The binder covers a helical face of a GntR regulator-like protein from Pseudomonadota, along with neighbouring loops and part of the N-terminal segment. It is a nanobody (VHH) that meets this surface mainly through CDR2 and CDR3.

Target sequence: MHSTTSKRAAILAMQPLYLQIKDDIRANIVEGTYKADDKLPSEHEMVLMYNASRTTIRQSIKDLQNEGLVYTIPGKGTFISRPKVSQTLLSLQGFGEAMSPNGHETYSTIISQRYGIADKLVQNKLRLTQSQIFELQRIRYLDREPISLDVTYLPSDVGSKLENEDLTGKDLFMLLESRLGIALGNAEVQLEAILAGDNLAHLLNIEQGSPILRMERLTYTSLGVPLDFEYLYYRGDYLKYSLLLSRHGG

Starting design: EVQLVESGGGLVQPGGSLRLSCAASGFTISKYFMSWVRQAPGKGLEWIGRIGVLGGPQYNPSLKSLVTISRDNSKNTLYLQMNSLRAEDTATYYCARAQLVGPGGDVEYLFLDYWGQGTTVTVSS

A model of the two together, with the target as the first chain:
């Protein structure tokens, strides 16, 4: 007859080997012994190192990939993934503004920049009296990786003042403030998880069905006038948001 | 021949610290998962934690803040650092080597095949 404590010790010692190998590797990633883009030992080397079957090693690596801790380049090997870039959600910051203090390089490419006809939702969000809208679609890059598709809607009179500005290298919020003299106020934000469809996956160089953090943001002027309505589609493997909440309502 | 010899046990006051050692011979500890297990008087075995081939430690969640497992490959020695010791930490402490048990289906497992004779820690004022 075994005690409950004895059973627990035996059960823990009998954890599947692939989980123990995964945990061994993860600990070295978390401790910083393995750094981003370091190459792991080959599958064959790990079979010998751990005295484990090839199937067990493959299971361990697959699990690490699914957790976003490693990535595989065919013919080259398996490498340590970069940690997600953490961004605070407590203040209204442009992309470049948020990333520059951490030494990240940012830029954008223009997918489209045009005047168009706003649908009813966009008209209502921006409180437009006419249907013409300025639409800007950009791919945002961080350290040469595409990380988001940004779809930005501005009233056409605001957009016309920006059409000659550098929208690939300069932060939109900074342009609105410094070049147009528009004081920014609050923004309303909604976040949700979605899966990347074909077009979004292609634009962001990810697989179809990859996780996307979708943000809807409506930015107001300091006088409470709606200014900028955006859909922001971030790669879920690259960005996380953090914030500190207090108990009493703000 | 495979041998594991624990040392460093003894009497310690509550709140104190101890470092236990496990000297291994007959094999290279860095090629195996190595574990610490303890047994309080009249109680069953309790798993403390393990250290992996690459040196990654894993701990019993209830003990994680109190213990640290490390090894010195040049001395072929495993260590258990214990802090903030309490009376309930009174036990015999064992180190053990893990060995592959043949597959029970498609999943491989490890079994603790060699154990030391243990070193006793008594926490008392």
């Amino acid at each position: 007859m075994h005690s409950t404590t004895s059973k627990r010790a035996a059960i823990l010692a009998m954890q599947p080997l692939y989980l123990q190998i995964k945990d061994d590797i993860r600990a070295n990633i978390v401790e910083g012994t393995y750094k981003a883009d370091d190459k792991l030992p080959s599958e064959h080397e790990m079979v010998l190192m751990y005295n484990a079957s090839r199937t067990t090693i493959r299971q361990s690596i697959k699990d690490l990939q699914n957790e976003g801790l490693v990535y595989t380049i065919p013919g080259k090997g398996t490498f340590i993934s970069r940690p997600k870039v953490s961004q605070t959600l407590l203040s209204l910051q442009g992309f470049g503004e948020a990333m520059s203090p951490n030494g990240h390089e940012t830029y954008s490419t223009i997918i489209s920049q045009r005047y168009g006809i706003a649908d009813k939702l966009v008209q209502n969000k921006l409180r437009l009296t006419q249907s013409q809208i300025f639409e800007l679609q950009r791919i945002r890059y961080l350290d040469r990786e595409p990380i988001s598709l940004d779809v930005t809607y501005l009233p056409s009179d605001v957009g016309s003042k920006l059409e000659n500005e550098d929208l690939t290298g300069k932060d939109l919020f900074m342009l609105l403030e410094s070049r147009l003299g528009i004081a920014l106020g609050n923004a309303e934000v909604q976040l949700e998880a979605i899966l990347a469809g074909d077009n979004l996956a292609h634009l962001l160089n990810i697989e179809q069905g990859s996780p996307i953090l979708r943000m809807e943001r409506l930015t107001y002027t300091s006088l409470g006038v709606p200014l900028d309505f955006e859909y922001l589609y971030y790669r879920g493997d690259y960005l996380k948001y953090s914030l500190l909440l207090s108990r009493h309502g703000g | 021949e495979v041998q594991l010899v624990e040392s460093g046990g003894g009497l310690v006051q509550p709140g104190g610290s101890l470092r236990l050692s496990c000297a291994a011979s007959g094999f290279t500890i860095s090629k195996y998962f190595m574990s610490w297990v303890r047994q309080a008087p009249g109680k069953g075995l309790e798993w403390i934690g393990r250290i992996g081939v690459l040196g990654g430690p894993q701990y019993n969640p209830s003990l994680k803040s109190l213990v640290t497992i490390s090894r010195d490959n040049s001395k072929n020695t495993l260590y258990l650092q214990m802090n903030s010791l309490r009376a309930e930490d009174t036990a015999t402490y064992y180190c053990a080597r893990a060995q592959l048990v043949g597959p029970g289906g498609d999943v491989e497992y490890l079994f603790l095949d060699y154990w030391g004779q243990g070193t006793t820690v008594t926490v008392s004022s």

Every structure and effect reported here comes from prediction, not measurement. Residues are numbered sequentially along each chain, not by an antibody scheme.

## Mutant 1

The mutation is V to T at position 107 in CDR3, where the valine rests against target P16. Predicted affinity falls, and the starting design stays. T107 still meets the proline, but the pose shifts. Trading a methyl for a hydroxyl probably makes a poorer match for that nonpolar ring.

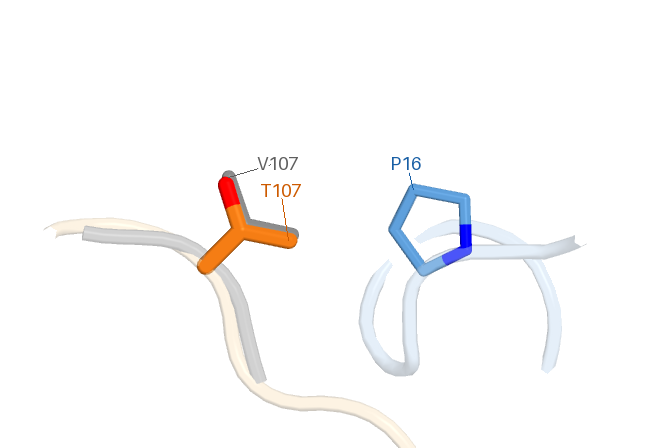
V to T at position 107 beside target P16, with the old binder laid onto the new pose, the old side chain gray, the new one orange and the target blue. Here and below, any dashes link polar atoms that lie close in one sampled model; the text goes by what most predictions agree on, which may be fewer bonds.

## Mutant 2

F to V at position 33 comes with E to I at position 108. F33, in CDR1, lies against target Q20, I21 and Y50. E108, in CDR3, hydrogen-bonds to target S53 and T56 and pairs its backbone with that of target L17.

Computed binding goes down sharply, and both mutations are dropped. No reliable pose emerges. Isoleucine cannot make glutamate's side-chain hydrogen bonds, and valine covers less surface than a ring, so either could be responsible.

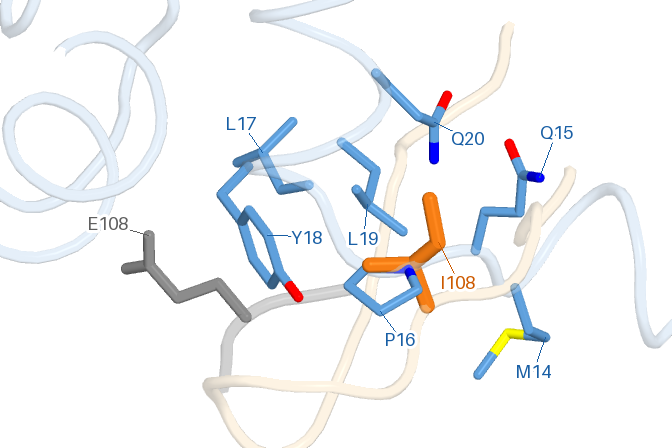
E to I at position 108, laid onto the earlier pose, with target residues M14 through Q20.

## Mutant 3

Two CDR3 residues change: L to V at position 100 and F to A at position 111. L100 only grazes target L17 and N51, and F111 has no lasting contact.

This mutant is a better predicted binder and becomes the best design so far. The pose shifts and V100 settles against target L17, while A111 has no stable partner. Less bulk may let the loop seat more closely, though neither mutation can be credited alone.

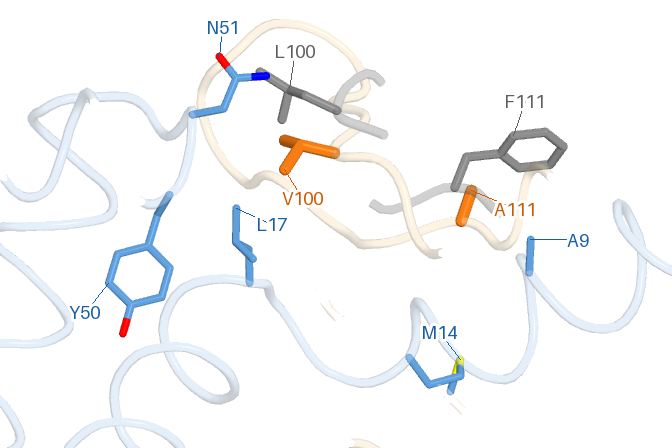
L to V at position 100 and F to A at position 111, with target A9, M14, L17, Y50 and N51.

## Mutant 4

V to T at position 107 returns in the new background, where the valine only brushes target P16. Predicted affinity is about the same, and valine stays. T107 makes no persistent contact, so there was probably little packing to lose.

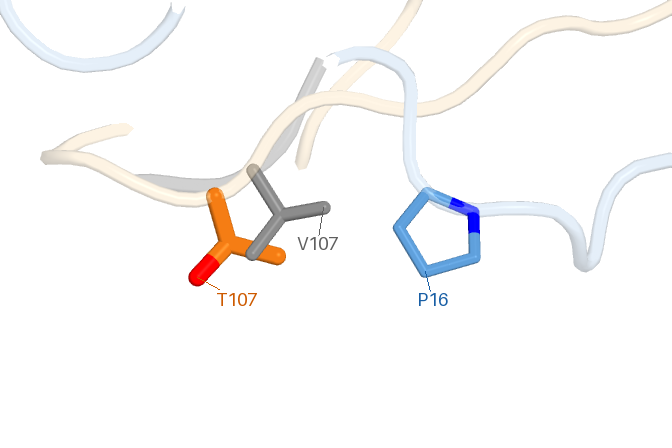
V to T at position 107 near target P16.

## Mutant 5

F to L at position 33 is paired with R to Y at position 50. Binder F33 contacts target Q20, I21 and Y50, while R50, in CDR2, hydrogen-bonds to target Q15 and Q20.

The pair is predicted to bind far more weakly and is discarded. L33 keeps only target Q20. The binder's new tyrosine leans on target Q20 and bonds to D23, and the backbone of binder G55 gains a hydrogen bond to target D24. These additions apparently cannot replace the lost aromatic packing, the arginine's bonds, or both.

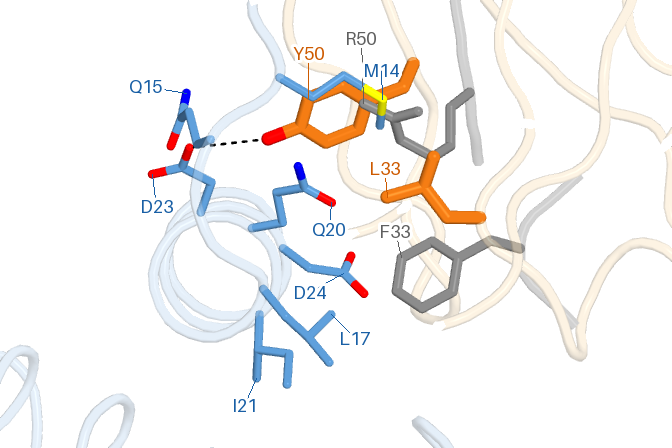
F to L at position 33 and R to Y at position 50, with target residues including Q15, Q20, I21 and D23.

## Mutant 6

The mutations are Q to S at position 58 and A to Y at position 111. Q58, in CDR2, touches and hydrogen-bonds to target D23, while A111 has no regular partner.

Computed binding holds roughly level, and neither is kept. S58 loses the aspartate, while Y111 reaches target A9. The loss and gain may cancel, or both contacts may matter little.

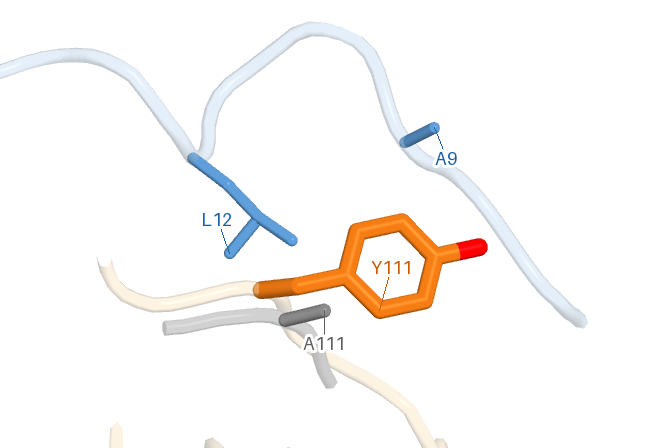
A to Y at position 111, with target A9 and L12.

## Mutant 7

G to A at position 52 adds a methyl in CDR2, where glycine hardly reaches target D24. Predicted affinity rises, making this the best design so far.

A52 now packs against that aspartate. Elsewhere, binder F33 trades target I21 for L17, framework V37 meets target L12, and binder L112 forms a backbone hydrogen bond with target A10. Binder Q58 stops packing against target D23. The methyl plausibly fills a small gap and stiffens a loop that grips the target through its backbone.

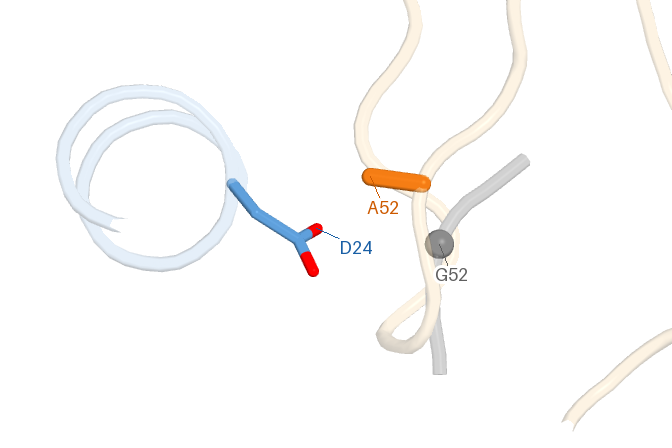
G to A at position 52 beside target D24.

## Mutant 8

The mutation is L to F at position 54. This CDR2 leucine nestles among target D24, Y34, M49 and Y50, and its backbone hydrogen-bonds to D24 and N28. The result is a much poorer predicted binder, so leucine stays. No dependable pose is found; the rigid ring may not fit the hollow that leucine occupies.

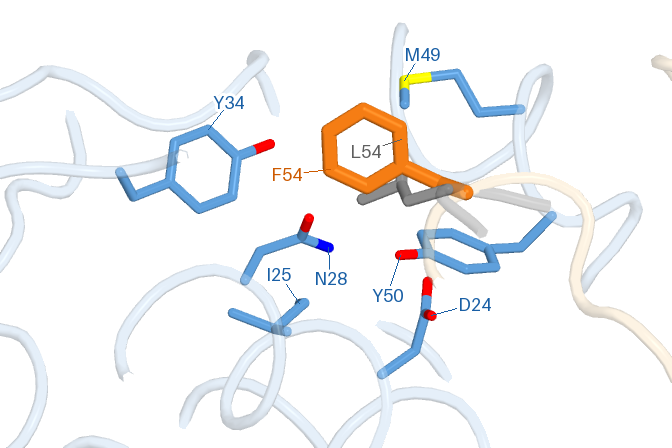
L to F at position 54 among target D24, I25, N28, Y34, M49 and Y50.

## Mutant 9

V to T at position 107 is now made with A52 in place and the valine again resting on target P16. Predicted affinity hardly moves, and the mutation is left behind. T107 loses steady contact with the proline, suggesting that this contact contributes little in this background.

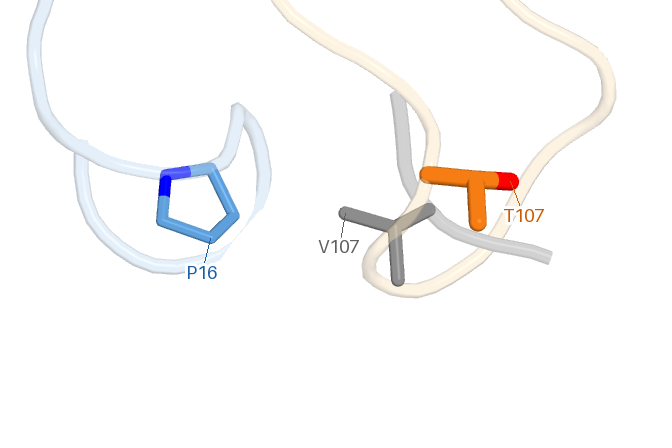
V to T at position 107, shown with target P16.

## Mutant 10

L to S at position 54 accompanies Y to W at position 114. Binder L54 fills the hollow by target Y34, M49 and Y50, and Y114, in CDR3, lies along target K7.

Predicted affinity is far lower, and neither mutation is retained. The binder cannot be placed with confidence. Serine would leave the hollow largely empty, a likely cost, although the bulkier tryptophan may contribute.

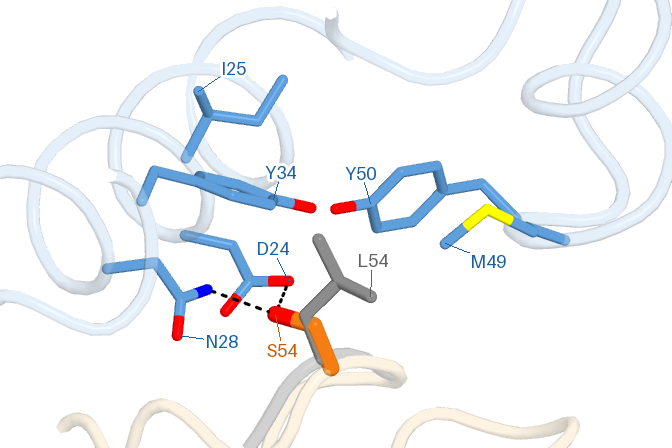
L to S at position 54 among target D24, I25, N28, Y34, M49 and Y50.

## Mutant 11

L to K at position 54 alone replaces the leucine that contacts target D24, Y34, M49 and Y50. Computed binding goes down steeply, and leucine remains. There is no trustworthy pose to inspect. Despite the nearby aspartate, a charged amine probably suits this mostly hydrophobic site badly.

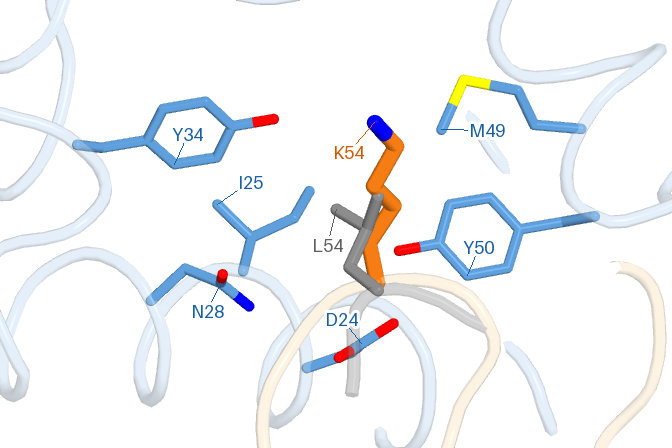
L to K at position 54, laid onto the earlier pose, with target D24, I25, N28, Y34, M49 and Y50.

## Mutant 12

A to E at position 52 is combined with Q to S at position 58. A52 sits against target D24, and Q58 now hydrogen-bonds to target Q15.

This mutant is predicted to bind much more weakly and is set aside. Its pose is uncertain. Glutamate is the likelier cause, since it would crowd a negative charge against target D24. Serine was tolerated in mutant 6, though in a different background and alongside another mutation.

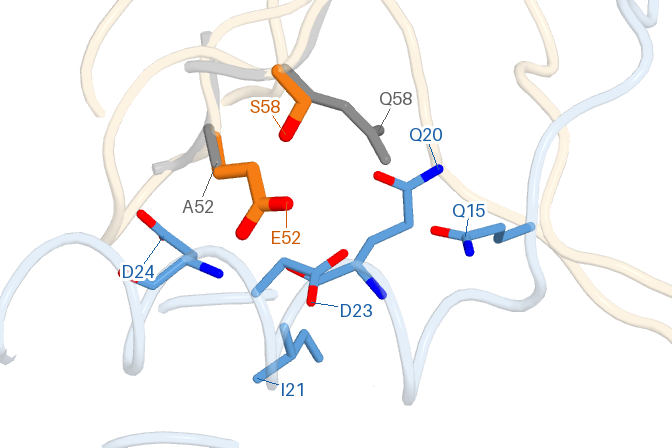
A to E at position 52 and Q to S at position 58, laid onto the earlier pose, with target Q15, Q20, I21, D23 and D24.

## Mutant 13

L to V at position 110 shortens a CDR3 side chain that presses on target L17 and Q20. Predicted affinity is lower, so leucine is kept. V110 only skims those residues, and binder V37 loses target L12. Valine seems too short to span the gap to the helix.

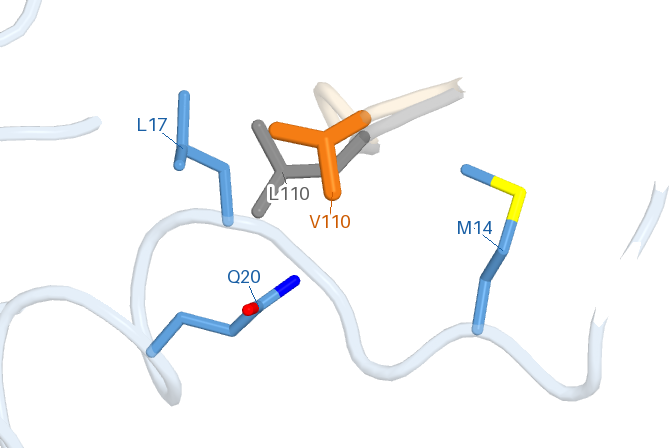
L to V at position 110, with target M14, L17 and Q20.

## Mutant 14

V to I at position 53 joins Q to K at position 99. V53, in CDR2, touches target Y50 and bonds through its backbone to target D24. Q99, in CDR3, has no consistent contact.

Computed binding is essentially unchanged, and the best design so far stands. I53 preserves both contacts, and K99 finds no steady partner. The pose shifts, separating binder V37 from target L12 and breaking the bond from binder L112 to target A10. The contacts do not explain why these losses cost so little.

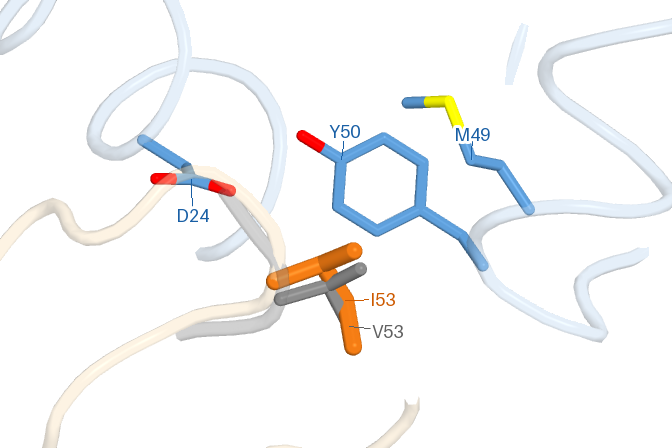
V to I at position 53, with target D24, M49 and Y50.

## Mutant 15

L to F at position 110 is made with Y to F at position 114. L110 contacts target L17 and Q20, and Y114 contacts target K7.

Predicted affinity falls a long way, and both are rejected. No convincing pose results. A ring at position 110 may crowd the helix, but its effect cannot be separated from the loss of the tyrosine hydroxyl.

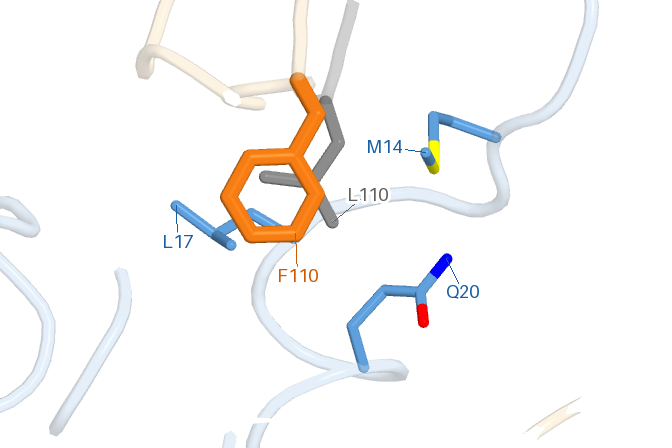
L to F at position 110, with target M14, L17 and Q20.

## The resulting design

The overall best is mutant 7, carrying G to A at position 52, L to V at position 100 and F to A at position 111. It is predicted to bind far more tightly than the start, with moderate confidence in the modelled interface.

Final sequence: EVQLVESGGGLVQPGGSLRLSCAASGFTISKYFMSWVRQAPGKGLEWIGRIAVLGGPQYNPSLKSLVTISRDNSKNTLYLQMNSLRAEDTATYYCARAQVVGPGGDVEYLALDYWGQGTTVTVSS

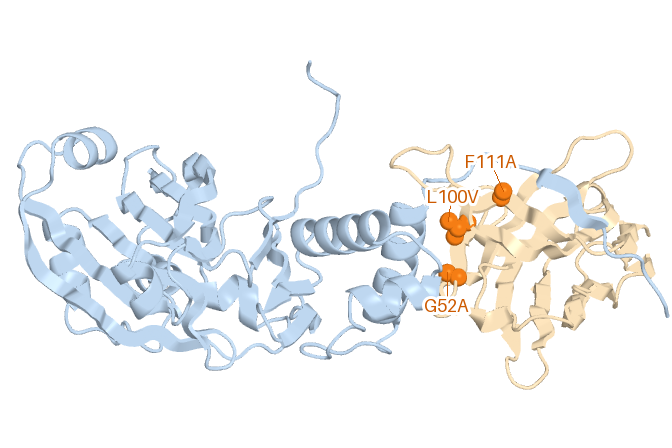
The whole final complex, with the target pale blue, the binder pale orange and side chains that differ from the start as orange spheres.

## What this target wants

The predictions favor a CDR2 whose backbone at positions 53, 54 and 56 hydrogen-bonds to target D24, with a small alanine at position 52 and a leucine at 54 against target Y34, M49 and Y50. Around target L17 and Q20, they favor fitted aliphatic side chains: leucine at 110, and valine at 100 together with alanine at 111.

The binder's aromatic F33 and hydrogen-bonding R50 and E108 also appear worth keeping, although each was changed only in a pair. Binder L112, Y114 and W115 extend the modelled interface along the target's N-terminal strand. Positions 53, 58, 99 and 111 look more tolerant, and threonine at 107 offers no predicted gain.

The predictions argue against phenylalanine, lysine and probably serine at position 54, against a shorter or possibly a bulkier side chain at 110, and probably against an acidic residue facing target D24.